# A nanobody against LAMTOR5, one side chain at a time

Our target is late endosomal/lysosomal adaptor and MAPK and MTOR activator 5, from Pezizales: MDPSAITRFLDGVMASPSVSGAILINAQDGLCLGATGKAREDDAPQLLVASRKACDQDGVGCVQIRGGKVSLQLGEKVLVGVFKDV

Our starting nanobody, numbered sequentially along its chain: QVQLVESGGGLVQAGGSLRLACIASGRTFSIAHMAWFRQAPGKEREFVAAIEWEFGITYYGESVKGRFTISRDNAKNTVYLQMNRLKPEDTAVYFCAADERYRGDADQPSAYAFWGQGTQVTVSS

This is the structural model for those sequences.
Amino acid sequence: MDPSAITRFLDGVMASPSVSGAILINAQDGLCLGATGKAREDDAPQLLVASRKACDQDGVGCVQIRGGKVSLQLGEKVLVGVFKDV
Amino acid sequence: QVQLVESGGGLVQAGGSLRLACIASGRTFSIAHMAWFRQAPGKEREFVAAIEWEFGITYYGESVKGRFTISRDNAKNTVYLQMNRLKPEDTAVYFCAADERYRGDADQPSAYAFWGQGTQVTVSS
């Protein structure tokens, strides 16, 4: 896993308006690969577990943690969480 | 510098399936994401699907969710669009797009620097 690729991806996600945090998670073991903004590394286990119930057949879901909404997107071997305030 | 070539378009009956492919060629480059857009006559270009290249994260337009699947083959610099349960409303020219930077707005045409010439998909009732 290329640390530079993780950083570039998260920075790209954070560039979108209304995004306040982003987290990239290894979907197989729940390891946090990176977190930025309002996302915290220790959000990863809860988000992975939640993705199993909240994500549809396209891998898209939405959950609430710490009072905020987190959009979820499954990739091939990763889970992305996007924190939005507005 | 980068050339995108679409293939797989054609005529199909409603309810049928098609698989589009787009090959990125040219200079050595680092694909960050690729996407499909479509444009029907008299309408604005509509986002169909996108895939982030490194991690395989996919995004879909609302009108195609559950019916279309985007995928890629990193070794061949190729993106695919599997289109199932096609409807007459899916009739359009389908364009492949790509960029070397991920910018978080994968559903916007302005996120992509490189565009193919398009392939026609026609769905008859």

The site is a largely hydrophobic patch where a target helix, carrying A5, F9 and G12, meets strands carrying L24, Q73, V78 and V80. The nanobody's CDR2 spans helix and strands, while CDR3 lies near the helix's end. Every structure and binding effect you will meet is computed, not measured. We compare each candidate with the best design so far, the reference.

## CDR2 and its surroundings

We begin with G56→K/T58→D/D105→R. The binder's G56 grazes target G75 and E76, T58 hydrogen-bonds through its backbone to target Q73, and D105 bonds to target S16. Predicted binding deteriorates versus the reference. No reliable pose emerges, so we cannot assign blame.

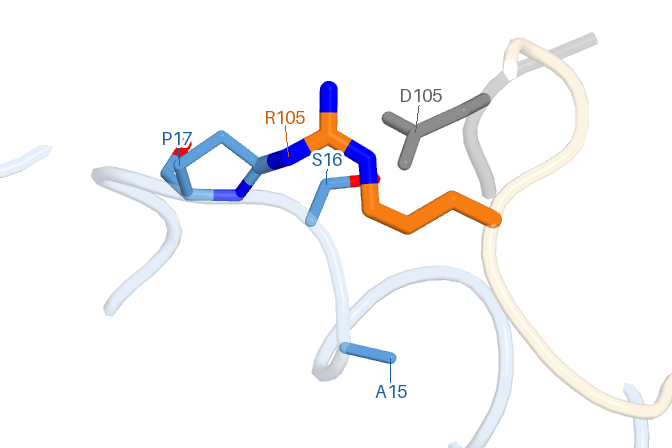
D105→R near target S16 and P17, with the old side chain gray, the new one orange and target residues blue. In every panel, a dashed line is a polar contact in that particular model; the description keeps to bonds found in a majority of the models.

Next comes I57→M/T58→S/R103→Q. Besides changing position 58, it replaces I57, which rests on target F9, Q73, V78 and V80, and R103, which brushes target G12. The combination is predicted to reduce affinity. The pose is uncertain, though flexible methionine may fill the site less snugly than isoleucine.

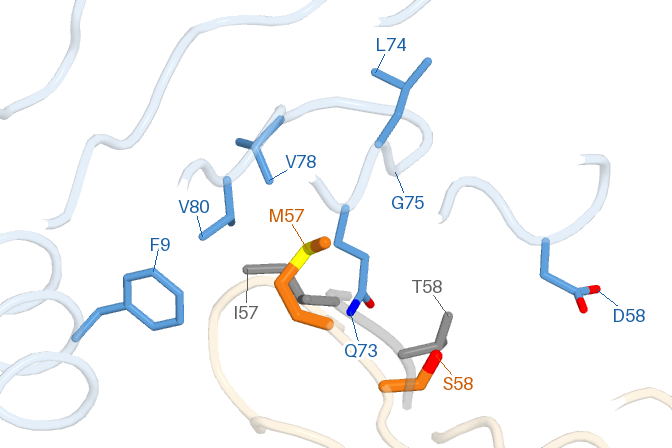
I57→M/T58→S with target F9, Q73, V78 and V80.

Now consider F55→M. This phenylalanine contacts target M1, A5, I6, F9, L24 and V78, and shares a backbone hydrogen bond with E76. The computed result is a loss in affinity. We get no dependable pose, but a single mutation lets us infer something: the broad ring probably fills this hollow better than a slender chain.

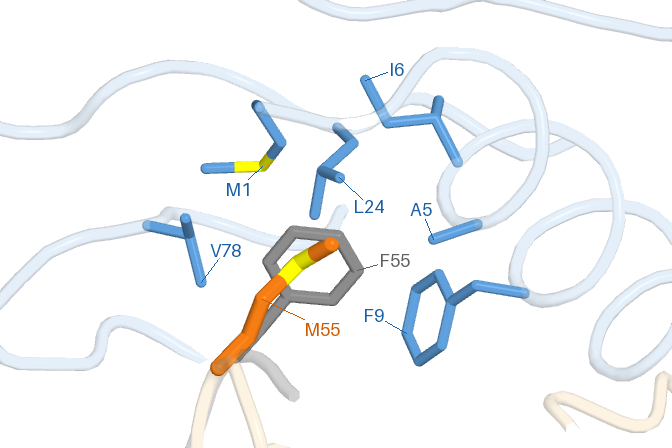
F55→M among target M1, A5, I6, F9, L24 and V78.

With T58→K, we change only the residue whose backbone holds target Q73. Predicted binding improves, and this becomes the reference. The backbone bond survives, while binder D105 loses its bond to target S16. Those contacts don't explain the gain. Lysine might complement the target's nearby D58, but no salt bridge is seen.

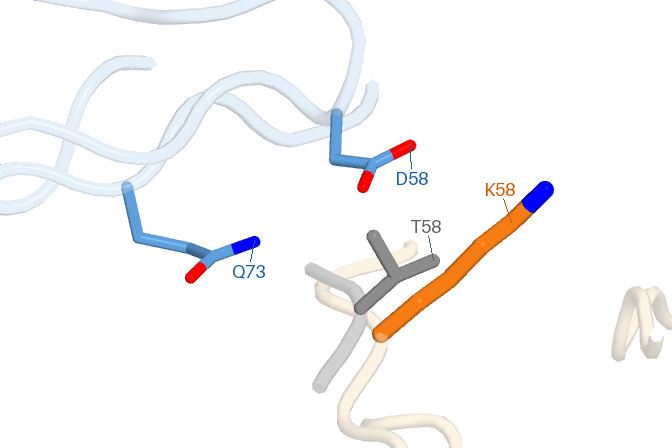
T58→K beside target D58 and Q73.

On that background, F55→M/I57→L/R103→G alters both CDR2 residues in the hydrophobic patch and the arginine skimming target G12. We expect it to reduce affinity sharply. No pose is trustworthy. The methionine already fared poorly alone, and glycine may additionally loosen CDR3.

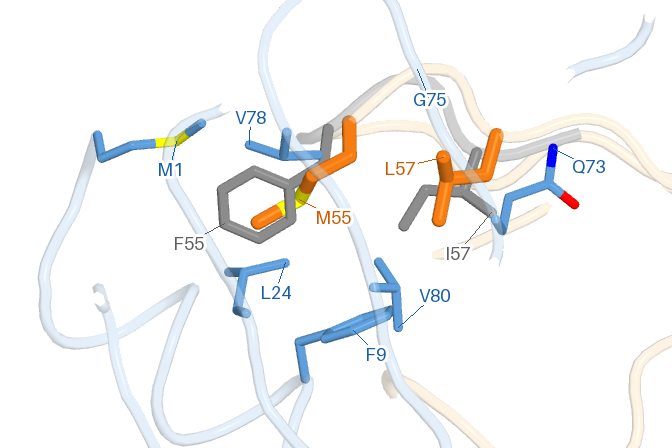
F55→M/I57→L with target F9, L24, V78 and V80.

G56→N/I57→F/R103→I replaces two lightly touching residues and the isoleucine, now against target F9, Q73 and V80. The prediction is a large loss in affinity. Without a settled pose, crowding by the new ring is only one possibility.

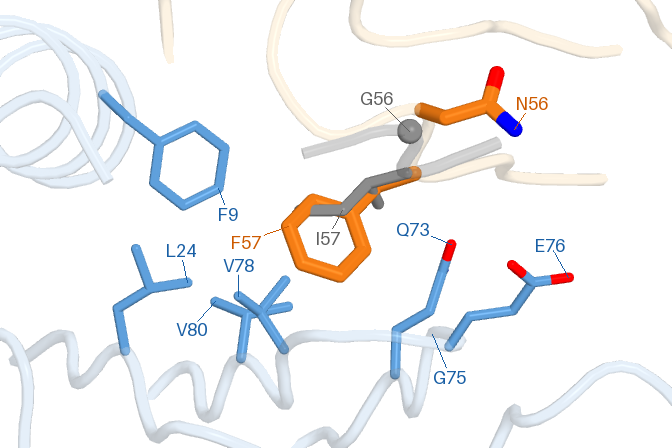
G56→N/I57→F near target F9, G75, E76 and V80.

In F55→M/G56→E/D105→W, we change the ring in the hollow, its glycine neighbor and the aspartate now just brushing target S16. Modelled binding deteriorates. The pose shifts: E56 forms a salt bridge with target K77 and W105 leans on S16, but M55 misses A5, I6 and the E76 backbone bond. Binder I57 also leaves Q73, R72 loses its salt bridge to E76, and G104 loses its backbone bond to G12. Apparently the new contacts cannot repay those losses.

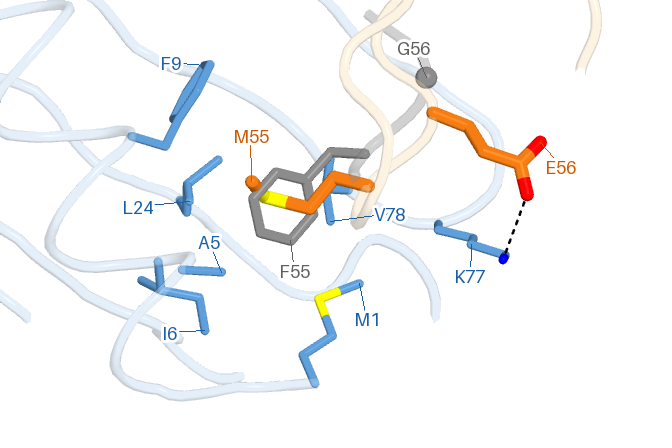
F55→M/G56→E with target A5, I6, F9 and K77.

F55→W/G56→R/I57→N rewrites the whole stretch running from the target's helix across to V80. It is predicted to be strongly affinity-reducing. No convincing pose appears. Tryptophan may be too large, and polar asparagine seems ill suited to a greasy surface, but we cannot separate the effects.

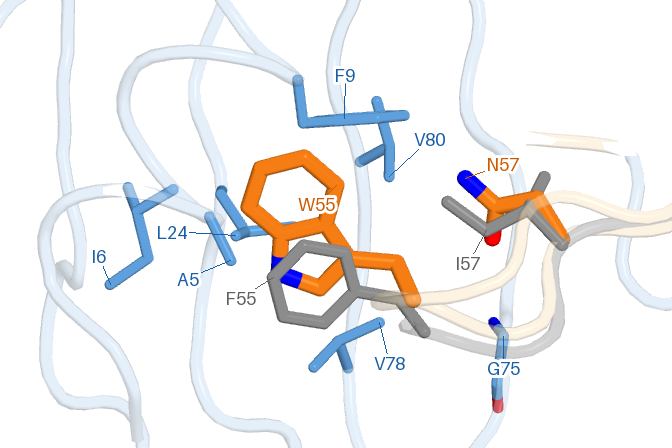
F55→W/I57→N laid onto the reference pose, with target F9, L24, V78 and V80.

## CDR3 and the helix

G56→A/Y102→E/D105→S changes two marginal contacts and the tyrosine lying on target F9 and G12. The calculation gives a large loss in affinity. The pose is unresolved, although placing a charge where a ring covered F9 is plausibly costly.

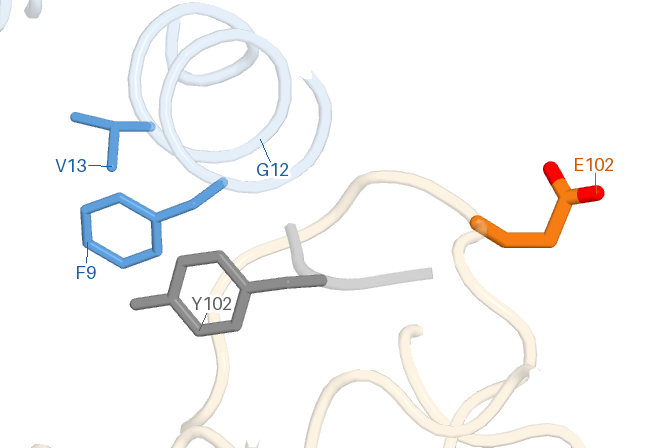
Y102→E laid onto the reference pose, beside target F9, G12 and V13.

Now take E52→T/Y102→F/G104→L. Binder E52 and Y102 both touch target F9, while G104 bonds backbone to backbone with G12. Predicted binding deteriorates badly. With no reliable pose, we have no contacts to explain why.

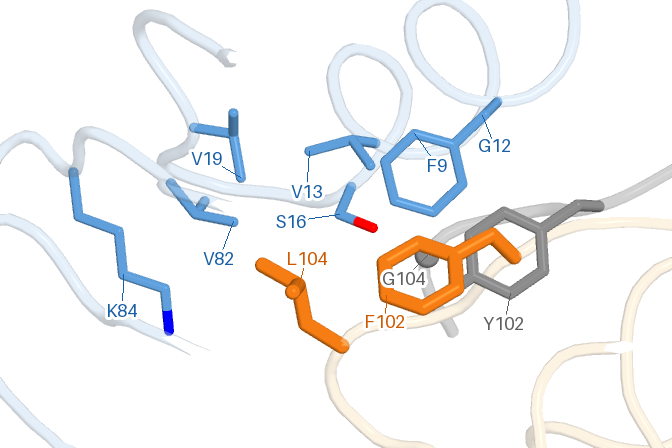
Y102→F/G104→L near target F9, G12, V13 and V82.

Y102→F/G104→L/A111→K repeats those two mutations along the helix, keeps E52, and changes an alanine with no steady target contact. It is predicted to enhance affinity, and all three mutations carry forward. F102 keeps target F9 and G12, while L104 retains the backbone bond and reaches V13 and V82, plausibly burying more hydrophobic surface. K111 makes no lasting contact. The contrast with the previous candidate suggests that E52 matters, that K111 helps indirectly, or both.

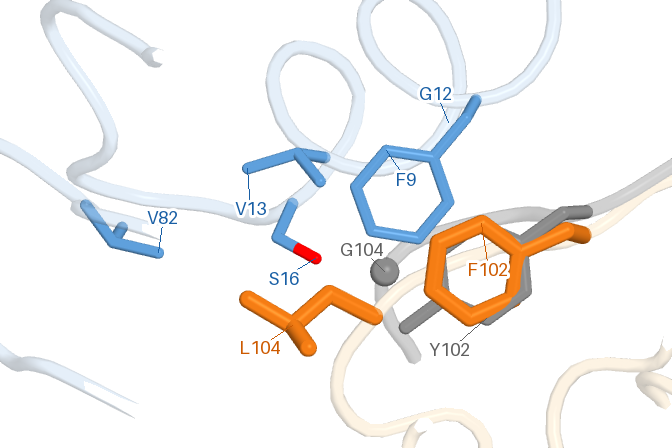
Y102→F/G104→L against target F9, G12, V13 and V82.

## The F9 patch and its rim

E54→N changes a glutamate resting against target A5. We compute a gain in affinity, so the reference takes this mutation. Yet N54 has no steady contact, and binder F55 loses its backbone bond to target E76. Removing a negative charge near an acidic target may help, but the contacts themselves offer no explanation.

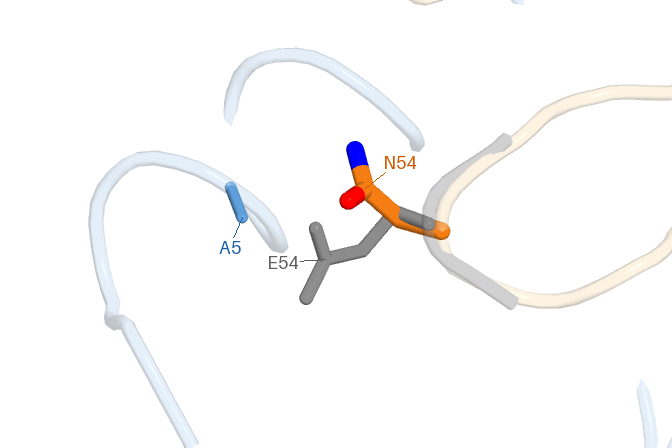
E54→N beside target A5.

I57→L moves a single methyl branch on the residue touching target F9, Q73 and V80. Predicted binding deteriorates. Leucine keeps those partners and adds V78, and binder L104 regains V82, a contact absent from the current reference. However, F102 and L104 both lose their hold on target G12, and the R72 salt bridge to target E76 breaks. A small CDR2 change may therefore unsettle CDR3.

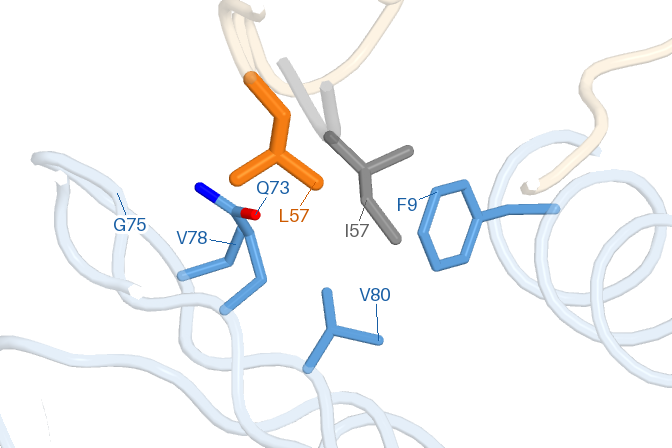
I57→L with target F9, Q73, V78 and V80.

E52→I/I57→F/F102→I replaces three residues that all touch target F9. The set is predicted to reduce affinity severely, and no credible pose results. Every new side chain is hydrophobic, which suggests that greasiness alone is insufficient and shape matters too.

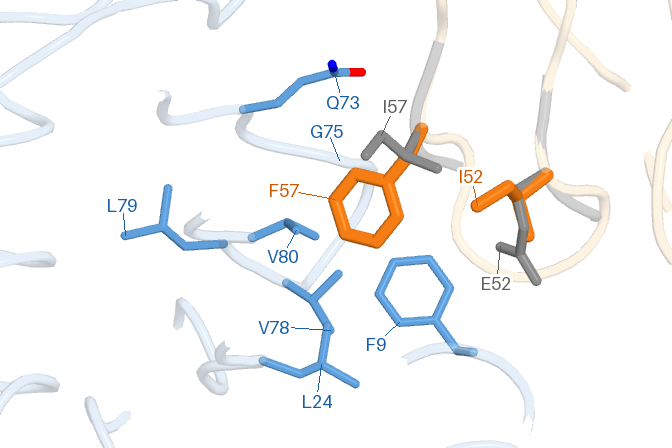
E52→I/I57→F laid onto the reference pose, with target F9, L24 and V80.

Q108→N shortens a CDR3 residue that has no steady target contact. The model gives a loss in affinity. N108 makes no such contact either, but binder F102 and L104 lose target G12, and D105 loses its bond to S16, which had re-formed in the reference. Glutamine may support the loop's shape from behind.

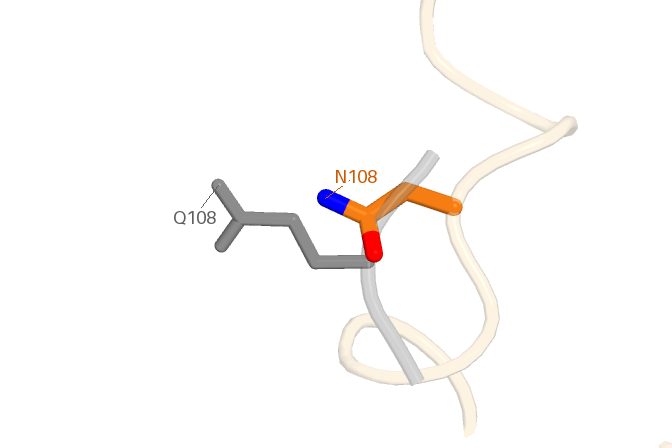
Q108→N, with no target residue close enough to be drawn.

H33→L/I57→L/Y59→Q combines the isoleucine on target F9, Q73 and V80 with two positions, in CDR1 and CDR2, that lack steady contacts. Predicted binding improves, and we keep all three. L57 touches the same partners, L33 and Q59 make no lasting contacts, and binder R72 loses its salt bridge to target E76. Since leucine at 57 fared worse alone, one or both companions probably help, perhaps by adjusting how the loops sit.

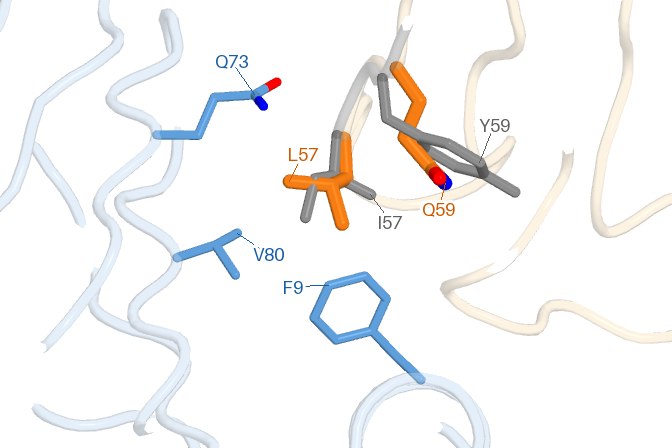
I57→L/Y59→Q near target F9, Q73 and V80.

## The whole interface

That candidate is our best overall: QVQLVESGGGLVQAGGSLRLACIASGRTFSIALMAWFRQAPGKEREFVAAIEWNFGLKQYGESVKGRFTISRDNAKNTVYLQMNRLKPEDTAVYFCAADERFRLDADQPSKYAFWGQGTQVTVSS

It carries H33→L/E54→N/I57→L/T58→K/Y59→Q/Y102→F/G104→L/A111→K. Its predicted binding is far better than the start's, although the modelled interface is only moderately certain.

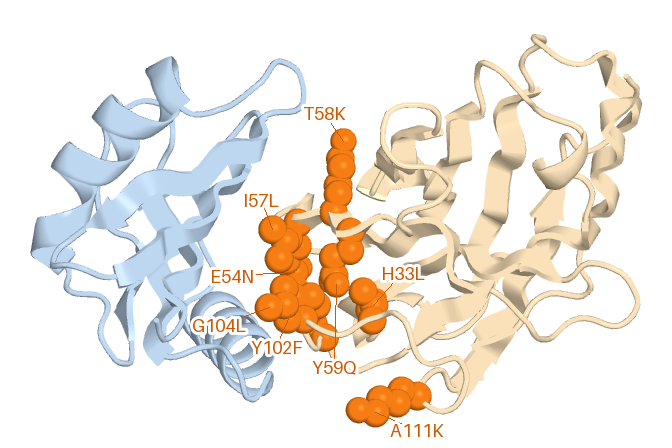
The final complex, with the target pale blue, the binder pale orange and side chains that differ from the start as orange spheres.

So what does this target want? The predictions favor surrounding its F9 with the binder's E52, F55, L57 and F102. Keep phenylalanine at 55, where it also covers target M1, A5, I6, L24 and V78. Position 57 suits a branched aliphatic side chain, with the choice of isoleucine or leucine depending on the rest of the binder.

Along the helix, the predictions favor an aromatic ring at 102 and, accepted alongside it, a leucine at 104 that touches target V13 and S16 while its backbone bonds to G12. Binder D105 adds a hydrogen bond to S16. At the rim, lysine at 58, asparagine at 54 and glutamine at 108 each beat the alternative in a single-mutation comparison.

Avoid methionine at 55, and be wary of replacing E52 or G56, putting a ring or polar group at 57, or placing a charge at 102, though these warnings come only from combined mutations. Above all, the predictions favor keeping CDR2 in the hydrophobic patch and CDR3 on the helix together, over adding any one contact.